# Side-chain changes in a minibinder against Spiroplasma nitrogen regulatory protein P-II

Target, nitrogen regulatory protein P-II from Spiroplasma: MLVKEKSNLLVVYLESGEDIEQQIQNIVREYKLIDAKITGYGYLQRMEYGVLAQVDPFFLSKILKEGLVTVTNINGLVDNRESSIMINAVDDKFERHQGRLISGIVVNSFNIILEIYKTE

Starting minibinder, 63 residues: MSLEELEKELIRLMKLAMEQQQVVREADDGDDDEFLKAWMKQAEIMEQVERVAEAIQEEKEKQ

In silico complex, binder last:
Amino acid sequence: MLVKEKSNLLVVYLESGEDIEQQIQNIVREYKLIDAKITGYGYLQRMEYGVLAQVDPFFLSKILKEGLVTVTNINGLVDNRESSIMINAVDDKFERHQGRLISGIVVNSFNIILEIYKTE
Amino acid sequence: MSLEELEKELIRLMKLAMEQQQVVREADDGDDDEFLKAWMKQAEIMEQVERVAEAIQEEKEKQ
Repeated sequence: MLVKEKSNLLVVYLESGEDIEQQIQNIVREYKLIDAKITGYGYLQRMEYGVLAQVDPFFLSKILKEGLVTVTNINGLVDNRESSIMINAVDDKFERHQGRLISGIVVNSFNIILEIYKTE
Repeated sequence: MSLEELEKELIRLMKLAMEQQQVVREADDGDDDEFLKAWMKQAEIMEQVERVAEAIQEEKEKQ
């Protein structure tokens, strides 16, 4: 992982084998982030995400996708030191995936901007 | 557009997105305005990928 600081932005370059959620948690801890906005895109070899399967009672299903995935957008927040990331992606069969990111293992590269609102 | 034409367009856009991701990485060493322009260009390509993938889904549902 490579992190570059540009004004109130952290530009993050993830490499093959790194996990998006794990590396965002590492950045939150290292840079003492309290509040930030998360945006980005890149490529995954494995993705696990949650989808709303039922409203009454409320139930989230987990979906695991193995194989090449093009992530067209992540959009999320660090809110009071806790990250939450929504993902939009297209898989190797051209099928769309949307949901709350649980785990994402990078292949090739993944680029993220954190716009910092508040640090310790 | 036919399903075949949509799938060919998606492959083209995915290739452009991969190429632009490299351009973003290379622009990182330069002026911040040039970096943000490259970032926004890739964001636009990725938006097109999403729209074509949606059109593919809709076309498959017609069959």

The binder's two helices lay across a site formed mainly by target strands. Target Tyr41, Tyr43, Thr70 and Thr72 made up the centre, with Lys4, Lys6 and Tyr13 at one end and Val90, Phe94 and Arg96 at the other. All structures and binding effects here are model predictions, not experimental findings. Residues belong to the binder unless identified as the target's.

## p.Leu10Phe, p.Arg25Gln and p.Gln57Lys

In the starting design, Leu10 and Arg25 of helix 1 rested on target Phe94 and Tyr13, respectively, while Gln57 of helix 2 hydrogen-bonded to target Arg96. With these changes introduced, predicted affinity fell sharply.

Phe10 added target Val90 and Lys57 formed a salt bridge with target Glu95, but Gln25 only grazed the tyrosine. Ile11, Met14 and Met18 lost contacts, suggesting that helix 1 was unsettled.

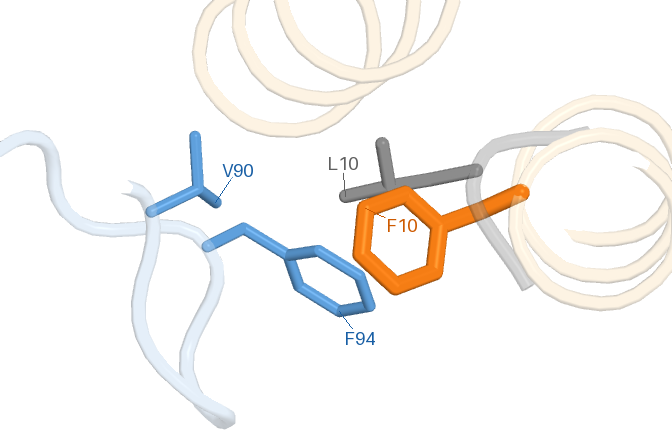
p.Leu10Phe beside target Val90 and Phe94, with the old side chain gray, the new one orange and target residues blue. In every panel, a dashed line is a polar contact in that particular model; the text counts only contacts that most of the models share.

## p.Glu50Trp

Glu50, in helix 2, formed a salt bridge with target Arg96. For binding, tryptophan was predicted to be beneficial, and it was carried forward.

Trp50 spread over target Thr72, Asn88, Ala89, Val90, Arg96 and Gln98. Covering this patch with a broad ring apparently outweighed the lost charge pair.

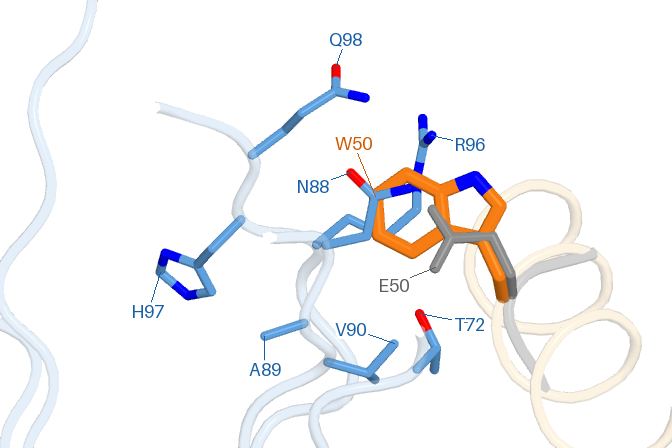
p.Glu50Trp among target Thr72, Asn88, Val90, Arg96 and Gln98.

## p.Leu10Ala, p.Trp50Asp and p.Gln57Glu

Leu10 touched target Phe94, Trp50 covered its new patch, and Gln57 bonded to target Arg96. Predicted binding was down against the best design so far.

Asp50 and Glu57 both formed salt bridges with that arginine, and Ala10 still met the phenylalanine. The charge pairs probably could not repay the lost nonpolar surface.

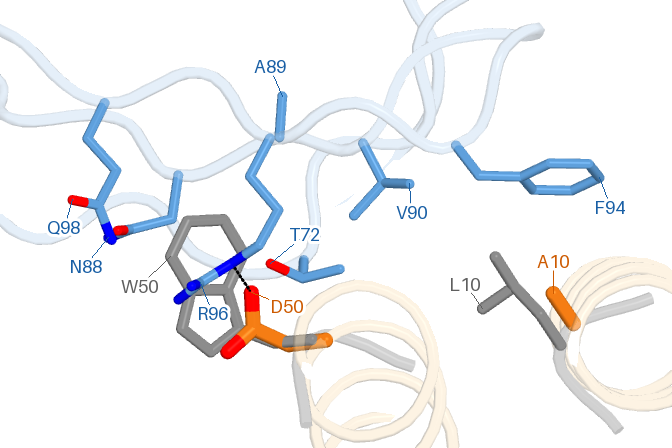
p.Trp50Asp and p.Leu10Ala with target Thr72, Val90, Phe94 and Arg96.

## p.Gln21Met

Gln21, in helix 1, lay against target Tyr43 and hydrogen-bonded to target Ser109. This change made little difference to predicted binding and was not kept.

Met21 contacted target Tyr41, Tyr43 and Ser109, so added packing may have roughly balanced the lost hydrogen bonds.

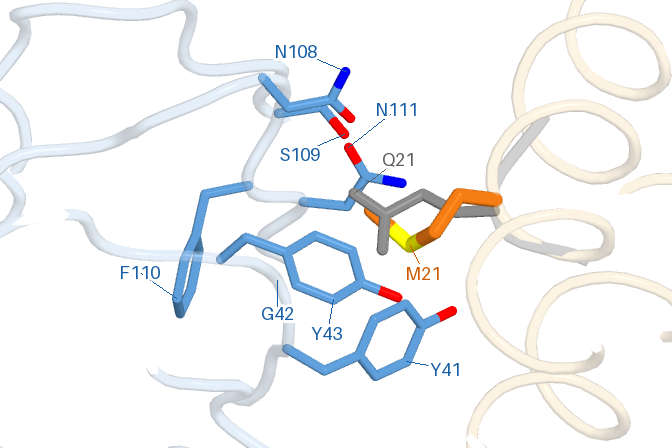
p.Gln21Met near target Tyr41, Tyr43 and Ser109.

## p.Phe35Leu, p.Gln42Leu and p.Ala53Met

Along helix 2, Phe35 touched target Lys6 and Val11, Gln42 grazed target Tyr41 and Asn111, and Ala53 sat against target Val90 and Arg96. With all three replaced, predicted affinity dropped steeply.

The candidate could not be placed reliably on the target, leaving no contacts to explain the result. Crowding by the larger Met53 was one possibility.

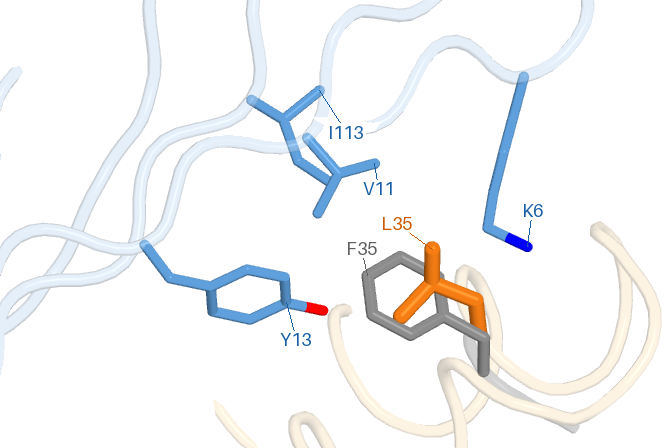
p.Phe35Leu with target Lys6, Val11, Tyr13 and Ile113.

## p.Gln21Met, p.Met46Phe and p.Val49Ile

Gln21 met target Tyr43 and Ser109. In helix 2, Met46 touched target Tyr41, Thr70 and Thr72, and Val49 touched the last of these. The combination was predicted to benefit binding, and all three changes were retained.

Phe46 added target Tyr43 and Val71, and Ile49 reached target Thr70. Met21 lay along target Gly42, Tyr43 and Ser109 to Asn111, with a backbone hydrogen bond to the last. Since Met21 alone had been neutral, the gain probably required fuller central packing by one or both of the other changes.

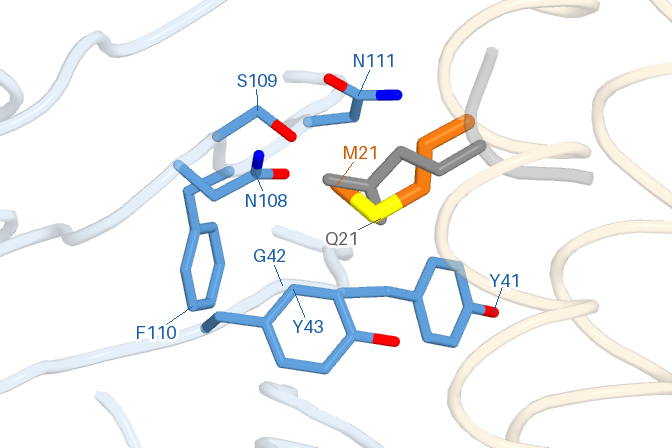
p.Gln21Met with target Gly42, Tyr43, Ser109, Phe110 and Asn111.

## p.Arg25Tyr, p.Asp29Thr and p.Asp32Glu

In and around the binder's loop, Arg25, Asp29 and Asp32 formed salt bridges with target Glu15, Lys4 and Lys6, respectively. Predicted binding was level with the best design so far, which stood.

Tyr25 rested on target Leu2 and Tyr13, while Thr29 and Glu32 scarcely reached the lysines. The lost bridges may have been worth little, or the new packing compensated.

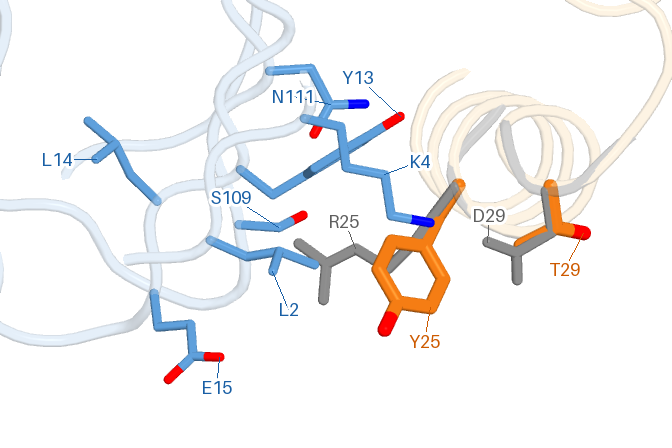
p.Arg25Tyr and p.Asp29Thr near target Leu2, Lys4, Tyr13 and Glu15.

## p.Glu7Met, p.Ala53Val and p.Glu54Leu

Glu7, early in helix 1, touched target Phe94. Ala53 met target Val90 and Arg96, and Glu54 paired with that arginine. Together, the changes were predicted to hurt binding.

The new residues kept the same neighbours, but the salt bridge disappeared and Ile11, Ile49 and Ile56 lost contacts. The branched Val53 may have nudged the binder away, although it was not tested alone.

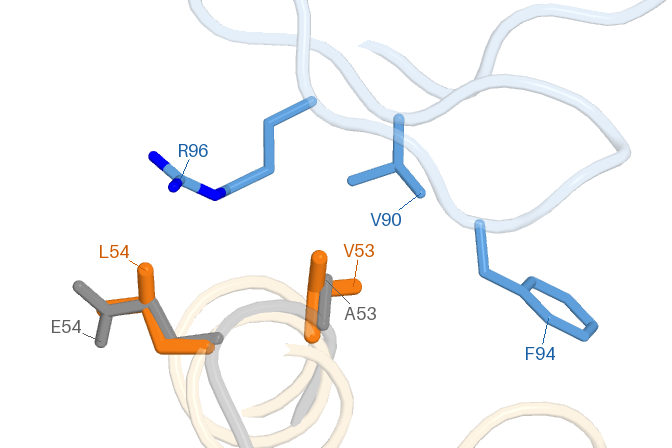
p.Ala53Val and p.Glu54Leu beside target Val90, Phe94 and Arg96.

## p.Met14Arg, p.Asp28Thr and p.Lys60Arg

In helix 1, Met14 contacted target Tyr43 and Thr70, while Asp28 formed salt bridges with target Lys4 and Lys6. Lys60, near the C-terminus, skimmed target Lys93. With the changes introduced, predicted affinity rose, and this candidate became the best design so far.

Arg14 kept a backbone hydrogen bond with target Tyr43 and reached target Leu68. Thr28 gave up the bridges but retained hydrogen bonds with target Lys6 and Tyr13, and Arg60 bonded to the backbone of target Lys93. The arginines' reach may have helped, but no change was isolated.

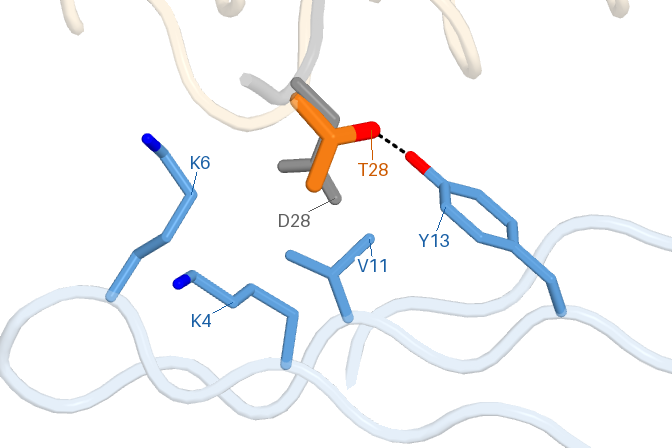
p.Asp28Thr with target Lys4, Lys6, Val11 and Tyr13.

## p.Ala43Glu

Ala43, in helix 2, sat against target Tyr41. For predicted binding, glutamate was neutral, and alanine stayed.

Glu43 added a hydrogen bond to the tyrosine, perhaps offset by the cost of stripping water from a carboxylate.

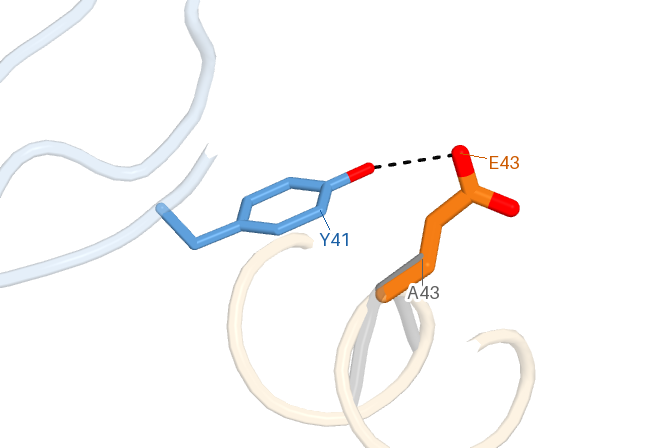
p.Ala43Glu beside target Tyr41.

## p.Asp32Leu

Asp32, early in helix 2, paired with target Lys6. Computed binding was flat against the best design so far, so the change was dropped.

Leu32 leaned on the lysine, and Gly30 gained a backbone hydrogen bond with it. These contacts seemed an adequate substitute for the salt bridge.

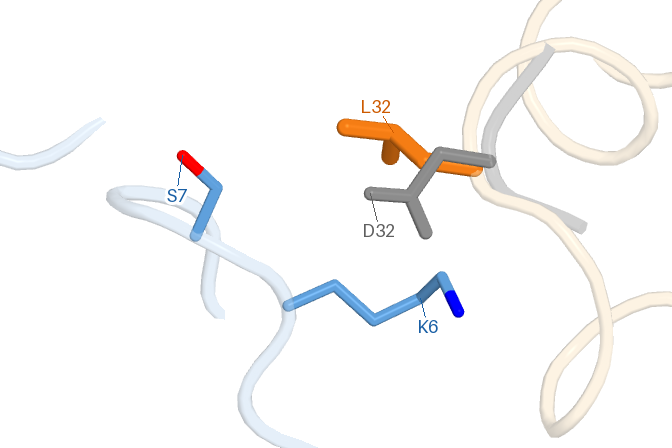
p.Asp32Leu near target Lys6 and Ser7.

## p.Arg14Met, p.Asp29Asn and p.Phe46Val

Arg14 touched target Leu68, Asp29 paired with target Lys4, and Phe46 covered the centre. This set was predicted to weaken binding.

Met14 shifted to target Val90 and Phe94, and Asn29 hydrogen-bonded to the lysine. Val46 retained only target Tyr41 and Thr72, making thinner central packing a plausible cause.

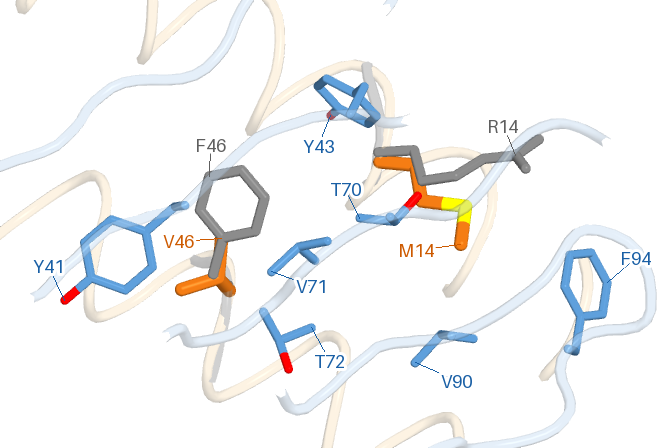
p.Phe46Val and p.Arg14Met with target Tyr41, Tyr43, Thr72, Val90 and Phe94.

## p.Arg25Thr

Arg25 rested on target Tyr13, paired with target Glu15 and hydrogen-bonded to target Leu14, Phe110 and Asn111. With threonine introduced, predicted affinity held steady, and arginine was kept.

Thr25 made only glancing contacts. The elaborate polar network apparently offered little net benefit, possibly because water could satisfy the same groups.

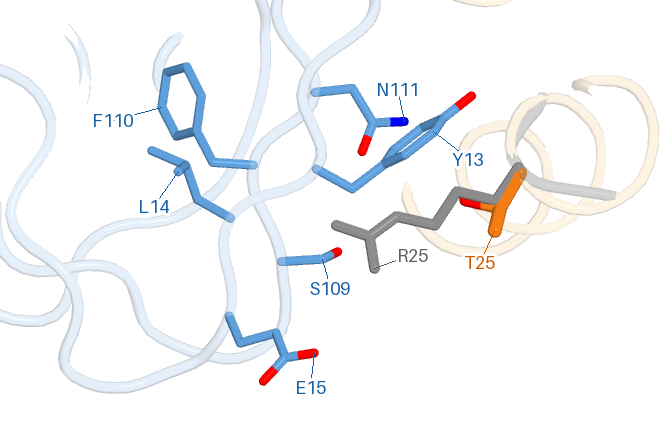
p.Arg25Thr among target Tyr13, Leu14, Glu15, Phe110 and Asn111.

## p.Gln42Ala, p.Trp50Tyr and p.Glu54Gln

Gln42 contacted target Tyr41 and Asn111, Trp50 covered the patch around target Val90, and Glu54 paired with target Arg96. The changes were neutral for modelled binding and were not adopted.

Ala42 and Gln54 kept their packing but lost polar bonds. Tyr50 touched target Thr72, Asn88 and Arg96 and hydrogen-bonded to target Gln98, suggesting that another aromatic ring could serve here.

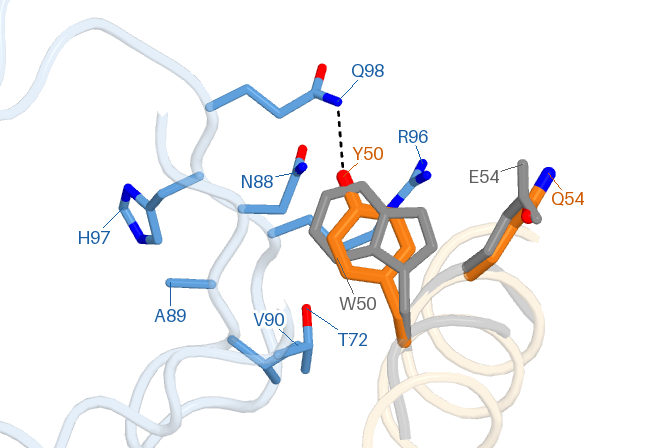
p.Trp50Tyr and p.Glu54Gln with target Thr72, Asn88, Arg96 and Gln98.

## p.Arg14Pro, p.Met21Ser and p.Arg60Lys

Arg14 contacted target Tyr43 and Leu68, Met21 lay between target Tyr43 and Asn111, and Arg60 bonded to target Lys93. Predicted binding was far below that of the best design so far.

Ser21 and Lys60 hardly reached the target, and Pro14 kept only the backbone bond. Lost packing and distortion of helix 1 by proline could both have contributed.

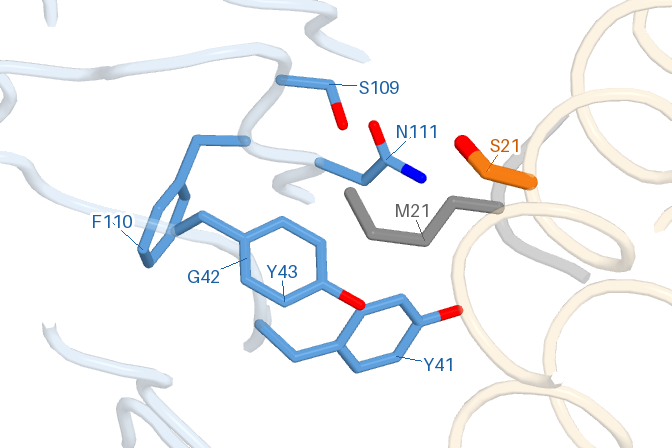
p.Met21Ser near target Tyr43, Ser109, Phe110 and Asn111.

## p.Leu10Val, p.Phe46Leu and p.Trp50Ser

Leu10 touched target Phe94, while Phe46 and Trp50 covered adjoining patches around target Thr72. These changes were predicted to hurt binding severely.

Val10 kept its partner, but Leu46 held only target Tyr41 and Thr72, and Ser50 only the threonine. Removing both rings probably left too much of the site uncovered.

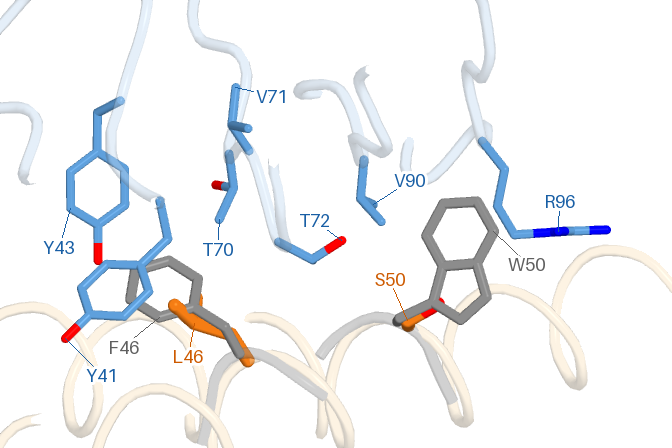
p.Phe46Leu and p.Trp50Ser with target Tyr41, Tyr43, Thr72, Val90 and Arg96.

## p.Glu7Phe, p.Ala43Trp and p.Trp50Leu

Glu7 touched target Phe94, Ala43 met target Tyr41, and Trp50 stretched from target Thr72 to Gln98. With these replaced, predicted affinity fell.

Phe7 and Trp43 found no new partners, Leu50 touched only the threonine, and Phe46 lost target Thr70. Either reduced coverage or poorly accommodated bulk might have been responsible.

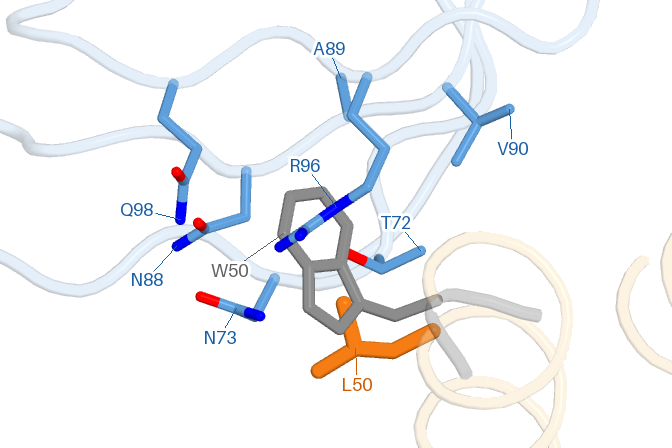
p.Trp50Leu among target Thr72, Asn88, Val90 and Arg96.

## p.Glu7Lys, p.Phe35Leu and p.Trp50Leu

Glu7 and Trp50 began with the same contacts, and Phe35 touched target Lys6, Val11 and Ile113. For binding, the combination was predicted to be neutral, and it was not kept.

Lys7 stayed on target Phe94, while Leu35 and Leu50 retained only target Lys6 and Thr72, respectively. Gains by Leu10, Val24 and Arg60 may have compensated, but the contacts did not clearly explain the result. Neither leucine therefore seemed sufficient to account for the earlier declines.

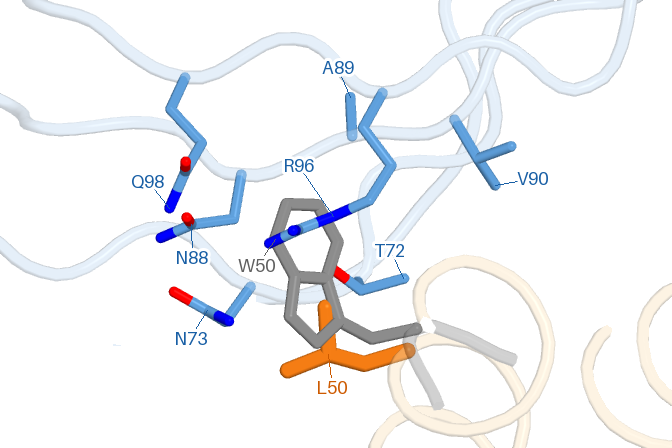
p.Trp50Leu with target Thr72, Ala89, Val90 and Gln98.

## The final design and what the target favored

The best design overall: MSLEELEKELIRLRKLAMEQMQVVREATDGDDDEFLKAWMKQAEIFEQIWRVAEAIQEEREKQ

It carried p.Met14Arg, p.Gln21Met, p.Asp28Thr, p.Met46Phe, p.Val49Ile, p.Glu50Trp and p.Lys60Arg. Its predicted binding was far better than that of the starting design, and its interface was modelled with confidence.

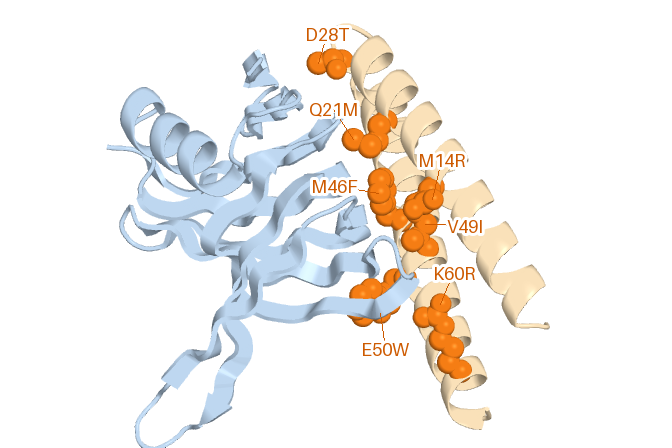
The final complex, with the target pale blue, the binder pale orange and side chains that differ from the start as orange spheres.

The predictions favored broad side chains across the target's strands. The clearest case was tryptophan over glutamate at binder position 50, against target Val90 and Arg96, although tyrosine and, once, leucine were tolerated in combinations. Phe46, Ile49 and Met21 were favored as a group around target Tyr43 and Thr70, as were Arg14, Thr28 and Arg60 toward the edges. Trp39 on target Tyr41 and Ile113, and Ile11 and Ile56 on target Phe94, supplied further nonpolar contact but were never varied.

Positions 25, 29 and 32 did not appear to need their salt bridges. The predictions disfavored combinations with small polar residues at 21 or 50, smaller aliphatic residues at 46, more bulk than alanine at 53, or proline within helix 1.